Substitutions in an antibody Fv against a RelE/ParE family toxin

The target is a type II toxin-antitoxin system RelE/ParE family toxin from an Anaerolineae bacterium, possibly a single domain of it.

Target sequence: MAGYKVVLSKRASKGLARLSPAARRTAEQVIETYLTTTPLTPIPGKTKRLRGKLAYLMQYDLSYGDRLWYWVDQAEHKVYIEYIGPHP

Starting Fv, numbered sequentially along each chain: VH: QVKLVESGGGVVQPGRSLRLSCEASGFTDGFNLSHWVRQAPGKGLEWVAVINTGGTQIYYADSVKGRFTISRDNSKNTVFMQMDSLRAEDTAVYYCHREDFYDDYYFDYWGQGTLVTVSS VL: DIQMTQSPSTLSASVGDRVTITCRASQSIDDFLAWYQQKAGKAPKLLIYKASTLQSGVPSRFSGSGSETDFTLTISSLQPDDVATYYCQQDKEITDTFGQGTKVEIK

The predicted pose of the binder on its target:
């Protein structure tokens, strides 16, 4: 069975809805595949850990400057998405 | 661009409770960290608590753990702090402090502060 | 927790003097160090973040330097408007920690 439940904050849900149709399809695919299955496996060129106070967050680079910020609760098998959209 | 207004301070006896509010206005979209920072009369700044936008990262200073609870209601752009079991050493001006994060930019905002006096 | 130690506690200088305030972290915080200015009766104001990046609207006589554990705030030519208390704050962890403050006065 797939290992992780993905939970979007209300801010992230609003960001997802504001994406272009193409970018939204990409983000939904990332949620349904990568984040649900192997969210702890880094993807060079696509994922990176943020720095400083935000170091608990990973960034997934969506196309055209959009990004998804998330962190993984391994104990609860959840992925929390905190932000979706252009760089803030 | 963002303005923060604290409210809820006052004079209370030790052991009582107060609830502080910090309402944000202006452009409030994006990712932020919201803090409470206090300053006792004539003393320095002391960080008290933080909450992230999603409410999934919450931390407290040791001096207030178990007595204070930070929370937020994003539909009202408001951050709260419930302060229970107040002590004389909690007497301070309480500031809300908000950090907005953009790619390479960093913005911070402070409210005017609200005074809490716990008189023994 | 990361502890921040500031010195001096109080500094008195003449208008035009170069003023230096130091801040030491109990462990490496890379360059994640902020400097705040607080005037009497007002909320703190951010001057510098990431150790050396000047916040928009802050006069160029303010500068910051250092990394890892040792940091310095410099005012190249002290002005009357610079009378205030200055705080360093670690920005490495989500739990902010402030130094004890340095009160700058004009003699």
């Amino acid at each position: 069975m797939a290992g992780y439940k993905v939970v979007l904050s209300k801010r992230a849900s609003k960001g997802l809805a504001r994406l272009s149709p193409a970018a939204r399809r990409t983000a939904e695919q990332v949620i349904e595949t990568y984040l649900t299955t192997t969210p702890l496996t880094p993807i060079p060129g696509k994922t990176k850990r943020l720095r400083g106070k935000l170091a608990y967050l990973m960034q997934y680079d969506l196309s055209y400057g959009d990004r998804l910020w998330y962190w993984v609760d391994q104990a609860e098998h959840k992925v929390y998405i905190e932000y979706i959209g252009p760089h803030p | 661009q963002v303005k923060l207004v604290e409210s809820g301070g006052g004079v209370v006896q030790p052991g009582r409770s107060l609830r502080l509010s910090c309402e944000a206005s202006g452009f409030t979209d994006g990712f932020n960290l919201s803090h409470w920072v206090r300053q006792a009369p004539g003393k320095g700044l002391e960080w008290v608590a933080v909450i992230n936008t999603g409410g999934t990262q919450i931390y407290y200073a040791d001096s207030v753990k178990g007595r204070f609870t930070i929370s937020r209601d994003n539909s009202k752009n408001t951050v709260f702090m419930q302060m229970d079991s107040l002590r004389a050493e909690d007497t301070a001006v309480y500031y809300c402090h908000r950090e907005d994060f953009y790619d390479d930019y960093y913005f911070d905002y402070w409210g005017q502060g609200t005074l809490v006096t716990v008189s023994s | 927790d990361i502890q921040m130690t500031q010195s001096p506690s109080t500094l008195s200088a003449s208008v035009g003097d170069r003023v230096t305030i130091t801040c030491r972290a109990s462990q490496s915080i890379d360059d994640f160090l902020a400097w705040y200015q607080q005037k009497a009766g007002k909320a703190p104001k951010l001057l510098i973040y990431k150790a050396s990046t000047l916040q928009s609207g802050v006069p160029s006589r303010f500068s910051g330097s250092g990394s890892e554990t040792d940091f310095t705030l410099t005012i190249s030519s002290l002005q009357p408007d610079d009378v205030a208390t200055y705080y360093c704050q670690q920005d490495k962890e989500i739990t902010d920690t402030f130094g004890q403050g340095t009160k700058v006065e004009i003699k």

All structures and binding outcomes here are computed predictions, with no affinity measurements behind them.

1. What do heavy-chain His35Asn and light-chain Ile94Val do to the starting design? His35, in CDR-H1, grazes target Lys53, while Ile94, in CDR-L3, grazes target Lys53 and Tyr56. The variant scores far below the start, which remains the baseline. The model cannot place it reliably on the target. Such light contacts do not explain so large a drop, and either substitution could be responsible.

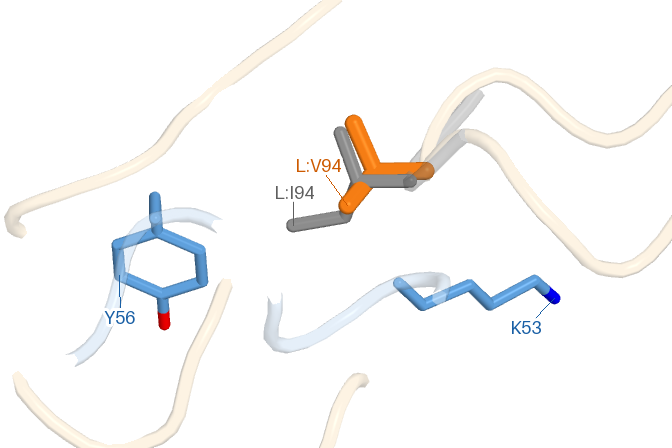
Light-chain Ile94Val near target Lys53 and Tyr56, with the old side chain gray, the new one orange and target residues blue. Here and below, any dashes link polar atoms that lie close in one sampled model; the discussion ignores those that don't recur across predictions.

2. How does the design respond to heavy-chain Gly30Arg with light-chain Thr95Pro? Gly30, in CDR-H1, makes a backbone hydrogen bond to target Arg11, and Thr95 has no lasting target contact. The pair is predicted to diminish binding and is dropped. Arg30 only brushes Arg11, without the hydrogen bond, and Pro95 stays off the target. Neighboring positive charges may be unfavorable, though proline could also strain CDR-L3.

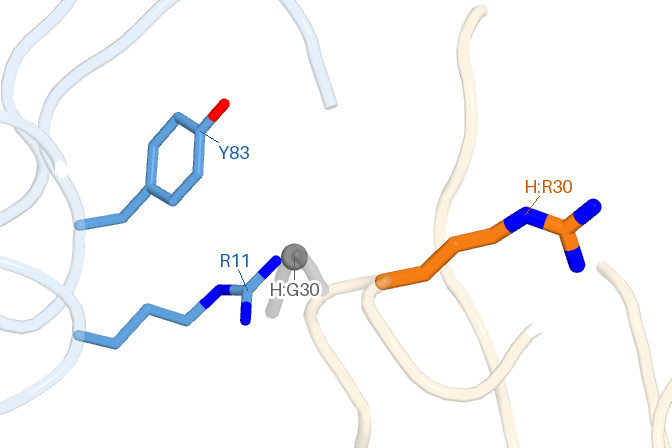
Heavy-chain Gly30Arg with target Arg11 and Tyr83.

3. What follows from heavy-chain Gly30Ala and Gln57Lys? Gly30 has its hydrogen bond to target Arg11, and Gln57, in CDR-H2, rests against target Tyr56. This variant scores above the baseline and replaces it. Ala30 makes only slight contact with Arg11, but heavy-chain Asp29 picks up a backbone hydrogen bond to that residue. Lys57 lies against both Tyr56 and Trp71 of the target, and light-chain Ile94 settles against Tyr56. Lysine's long, positively tipped side chain plausibly suits these aromatic rings, although neither substitution is tested alone.

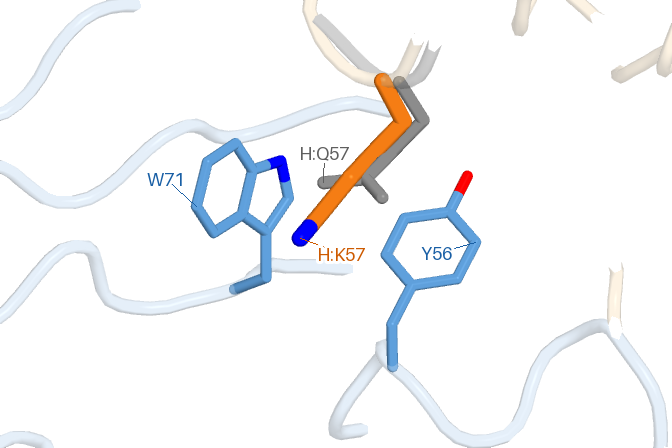
Heavy-chain Gln57Lys with target Tyr56 and Trp71.

4. What is the effect of heavy-chain Phe31Ser and Gly54Arg? Phe31 sits against a hydrophobic patch formed by target Leu54, Leu57 and Trp69, while Gly54, in CDR-H2, skims target Ser9 and Glu82. By the model, the variant is far less likely to bind, so the baseline stands. No dependable complex emerges. Serine probably leaves the patch uncovered, and arginine may not fit where glycine was.

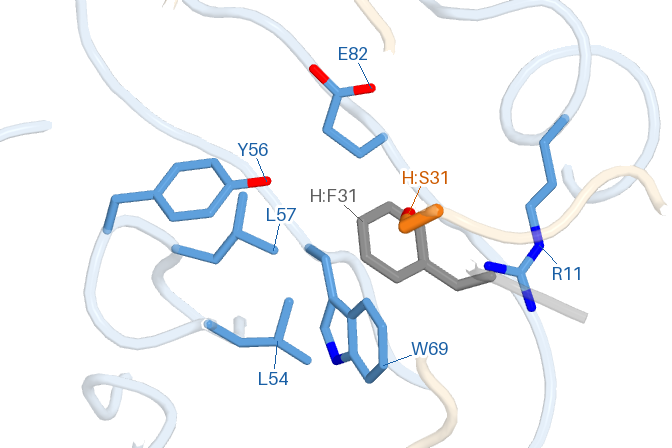
Heavy-chain Phe31Ser with target residues including Leu54, Leu57 and Trp69.

5. How do light-chain Phe32Trp and Asp96Gln fare? Phe32, in CDR-L1, lies against target Arg51 and Gly52, and Asp96 forms a salt bridge with target Lys53. The pair is predicted to be strongly deleterious and is discarded. Trp32 keeps the same neighbors, but Gln96 loses touch with the target, and light-chain Asp91 loses a backbone hydrogen bond to Lys53. The larger ring may shift the fit against this target loop, but the contacts cannot separate that from the lost charge.

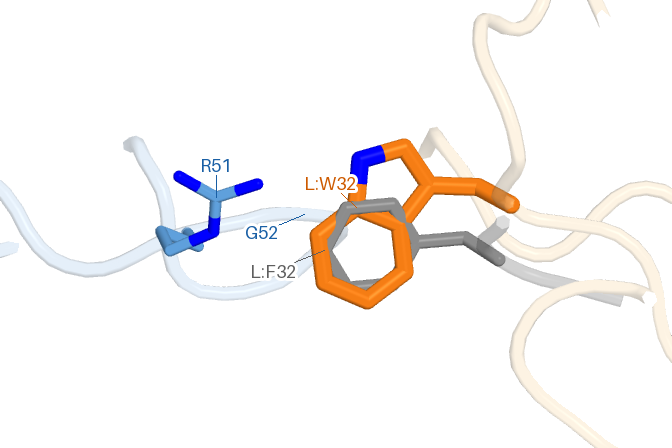
Light-chain Phe32Trp with target Arg51 and Gly52.

6. What happens with heavy-chain Ala30Leu and light-chain Ile94Val? Ala30 is at the fringe of target Arg11, and Ile94 leans on target Tyr56. The result scores far below the baseline, and neither substitution is kept. Leu30 adds no close contact, while Val94 meets both Lys53 and Tyr56. Target Lys53 loses its packing with heavy-chain Phe101 and its backbone hydrogen bond with light-chain Asp91. Ile94Val also features in the drop at step 1, which casts suspicion on it, though position 30 may also prefer a small residue.

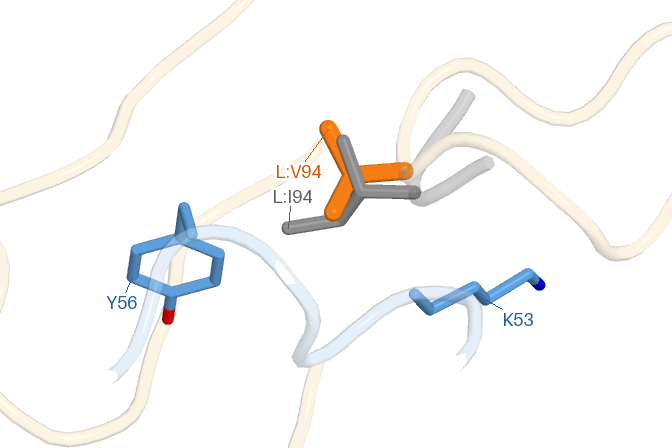
Light-chain Ile94Val with target Lys53 and Tyr56.

7. What comes of heavy-chain Asn52Ser and Thr53Asp, both in CDR-H2? Asn52 hydrogen-bonds to target Tyr56 and Glu82, and Thr53 just reaches target Arg11. The pair is predicted to boost binding greatly and becomes the baseline. Ser52 keeps a hydrogen bond to Glu82 and now nestles against Tyr56, while Asp53 lies along Arg11 and forms a salt bridge with it. Heavy-chain Phe31 gains contact with target Tyr83, and heavy-chain Leu33 with Tyr56. The new charge pair and a closer fit around the smaller serine may both contribute.

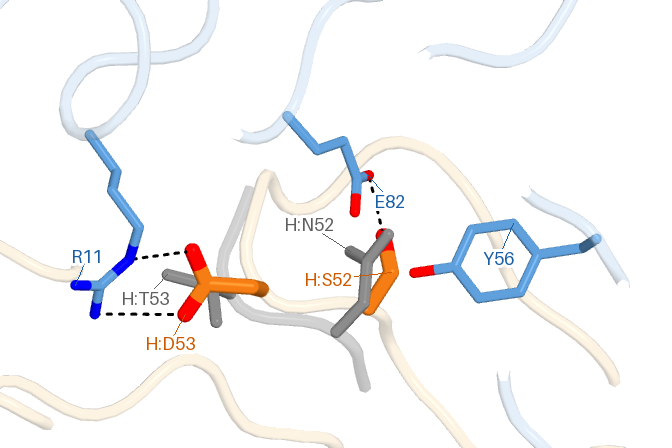
Heavy-chain Asn52Ser and Thr53Asp with target Arg11, Tyr56 and Glu82.

8. Where do heavy-chain Asp53Tyr and Gly55Arg lead? Asp53 holds the salt bridge to target Arg11, and Gly55 passes lightly by target Glu82. The variant is predicted to diminish binding sharply, leaving the baseline unchanged. Tyr53 still touches Arg11 but cannot pair with its charge, and Arg55 finds no steady partner. Heavy-chain Leu33 and Ser52 both lose their packing against target Tyr56. Salt bridges gained to target Arg18 and Arg51 apparently do not compensate. This fits a preference for an acid at heavy-chain 53, though replacing the glycine may also distort the loop.

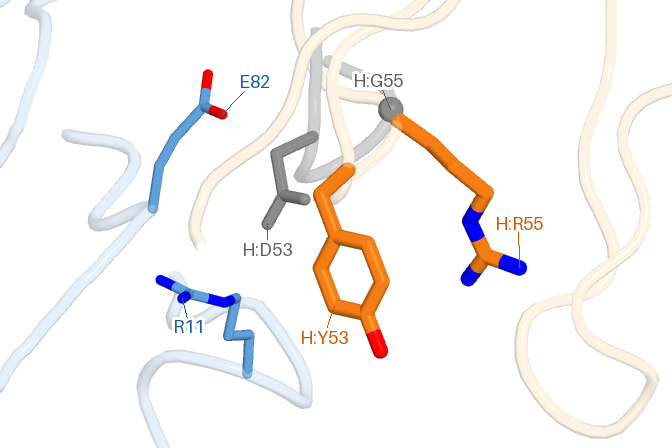
Heavy-chain Asp53Tyr and Gly55Arg with target Arg11 and Glu82.

9. What do heavy-chain Leu33Gly and Tyr102Gln bring? Leu33, in CDR-H1, fits against target Lys53, Leu54 and Tyr56, whereas Tyr102, in CDR-H3, only skirts target Pro88. This design scores far below the baseline and is set aside. Its placement on the target is uncertain. Removing the leucine side chain is the likelier cause, since it would leave a gap against the target loop.

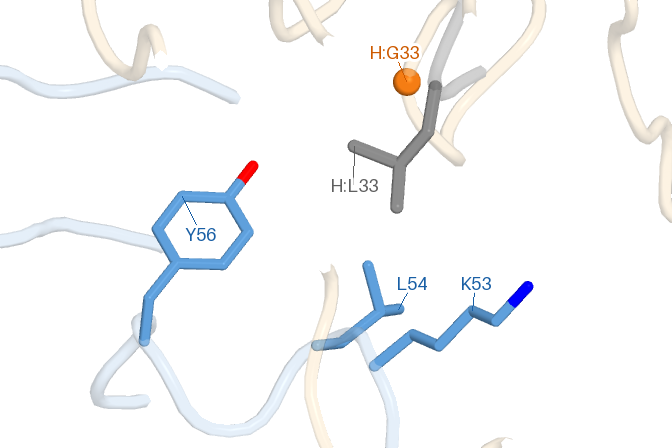
Heavy-chain Leu33Gly, laid onto the earlier design's pose, with target Lys53, Leu54 and Tyr56.

10. How does the model judge heavy-chain Phe31Gly with light-chain Ile94Arg? Phe31 now contacts target Leu54, Leu57, Trp69, Glu82 and Tyr83, and Ile94 rests on target Tyr56. The pair is predicted to be highly deleterious and is not carried forward. There is no trustworthy pose to inspect. Glycine presumably empties the hydrophobic patch, while arginine would bring positive charge near target Lys53.

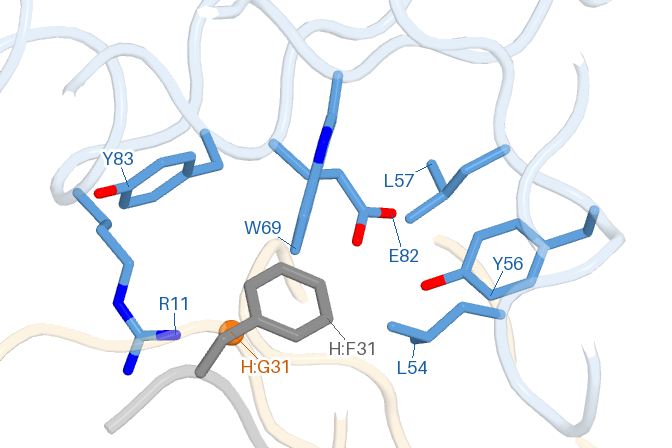
Heavy-chain Phe31Gly with target residues including Leu54, Leu57, Trp69 and Tyr83.

11. What about heavy-chain Phe31Pro and Lys57Arg? Phe31 covers the same patch, and Lys57 lies along target Tyr56 and Trp71. The variant is less likely to bind, by the model, and the baseline holds. Arg57 preserves the lysine's contacts. Pro31 touches target Arg11, Trp69, Tyr83 and Pro88 but no longer reaches Leu54 or Leu57. Heavy-chain Leu33 also loses Leu54, and heavy-chain Asp29 loses a salt bridge to Arg11. Proline seems to cover the patch only partly, which may explain a milder drop than in the serine and glycine variants.

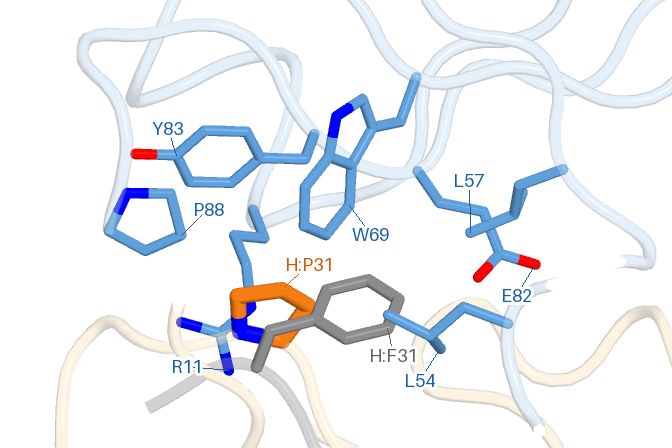
Heavy-chain Phe31Pro with target residues including Arg11, Leu54, Leu57, Trp69, Tyr83 and Pro88.

12. What results from heavy-chain Leu33Met and light-chain Asp91Glu? Leu33 contacts target Lys53, Leu54 and Tyr56, while Asp91 holds Lys53 through packing, a backbone hydrogen bond and a salt bridge. The pair is predicted to be neutral, so the baseline stays. Met33 keeps the leucine's contacts, and Glu91 loses only the salt bridge. A similarly sized hydrophobic residue appears to serve at heavy-chain 33, and this salt bridge looks dispensable.

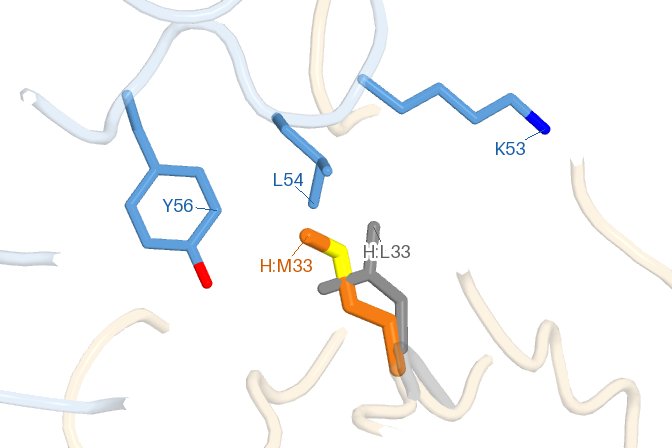
Heavy-chain Leu33Met with target Lys53, Leu54 and Tyr56.

13. How do heavy-chain Tyr102Leu and light-chain Asp96Tyr compare with the baseline? Tyr102 brushes target Pro88, and Asp96 pairs with the charge of target Lys53. The variant scores about level and is not adopted. Leu102 remains peripheral, Tyr96 has no stable target contact, and light-chain Ile94 gains contact with Lys53. The Asp96 salt bridge and the Asp91 backbone hydrogen bond disappear, as in step 5. Those losses alone therefore seem insufficient to explain that earlier drop, pointing tentatively to Phe32Trp or to glutamine itself.

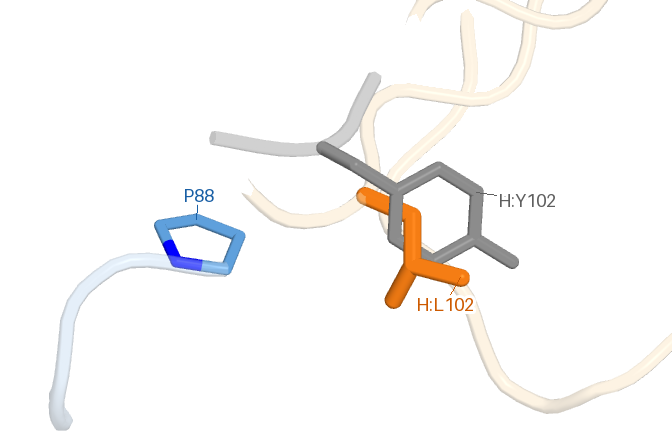
Heavy-chain Tyr102Leu with target Pro88.

14. What do heavy-chain Glu99Val and Asp104Gly do in CDR-H3? Glu99 lies against target Lys53 and forms a salt bridge with it, while Asp104 has no persistent target contact. The pair is predicted to be beneficial and gives the new baseline. Val99 keeps the packing without the charge, Gly104 stays off the target, and heavy-chain Gly54 gains a backbone hydrogen bond to target Glu82. With light-chain Asp91 and Asp96 already pairing with Lys53, another acid may be redundant and costly to bury. Glycine could instead help by relaxing the loop.

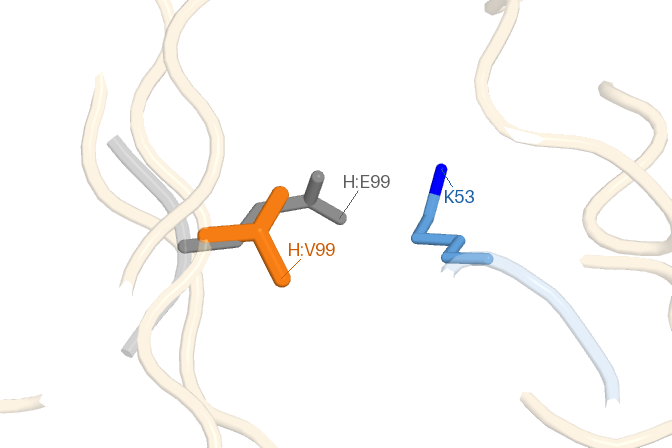
Heavy-chain Glu99Val with target Lys53.

15. What is the effect of heavy-chain Leu33Asp and light-chain Ile94Asp? Both original residues touch target Tyr56, and Leu33 also meets target Lys53 and Leu54. By the model, this variant is much less likely to bind, and it is dropped. It yields no convincing complex. Although Lys53 is nearby, burying acids against leucine and tyrosine probably costs more than any charge pairing returns.

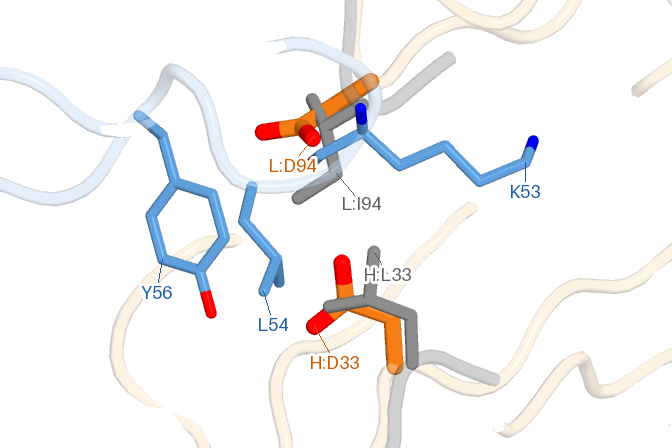
Heavy-chain Leu33Asp and light-chain Ile94Asp, laid onto the earlier design's pose, with target Lys53, Leu54 and Tyr56.

The best design overall comes from step 14. It carries heavy-chain Gly30Ala, Asn52Ser, Thr53Asp, Gln57Lys, Glu99Val and Asp104Gly, scores far above the start, and has a confidently predicted interface.

Final sequence: VH: QVKLVESGGGVVQPGRSLRLSCEASGFTDAFNLSHWVRQAPGKGLEWVAVISDGGTKIYYADSVKGRFTISRDNSKNTVFMQMDSLRAEDTAVYYCHRVDFYDGYYFDYWGQGTLVTVSS VL: DIQMTQSPSTLSASVGDRVTITCRASQSIDDFLAWYQQKAGKAPKLLIYKASTLQSGVPSRFSGSGSETDFTLTISSLQPDDVATYYCQQDKEITDTFGQGTKVEIK

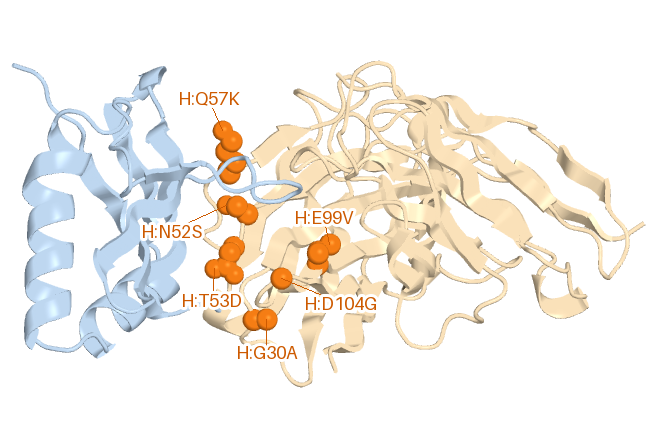
The whole final complex, with the target pale blue, the binder pale orange and side chains that differ from the start as orange spheres.

Because substitutions come in pairs, preferences at single positions are inferences. The predictions favor a hydrophobic center: heavy-chain Phe31 over target Leu54, Leu57 and Trp69, leucine or methionine at heavy-chain 33, and light-chain Ile94 against target Tyr56. Around it they favor heavy-chain Asp53 opposite target Arg11, heavy-chain Ser52 and Thr56 hydrogen-bonding to target Glu82, and heavy-chain Lys57 along target Tyr56 and Trp71. Light-chain Phe32 is retained against target Arg51 and Gly52. Target Lys53 appears to suit a mix of nonpolar packing and acidic partners, with no single salt bridge essential. The predictions argue against shrinking or charging the hydrophobic center, and against bulky residues at heavy-chain 30, 54 and 55.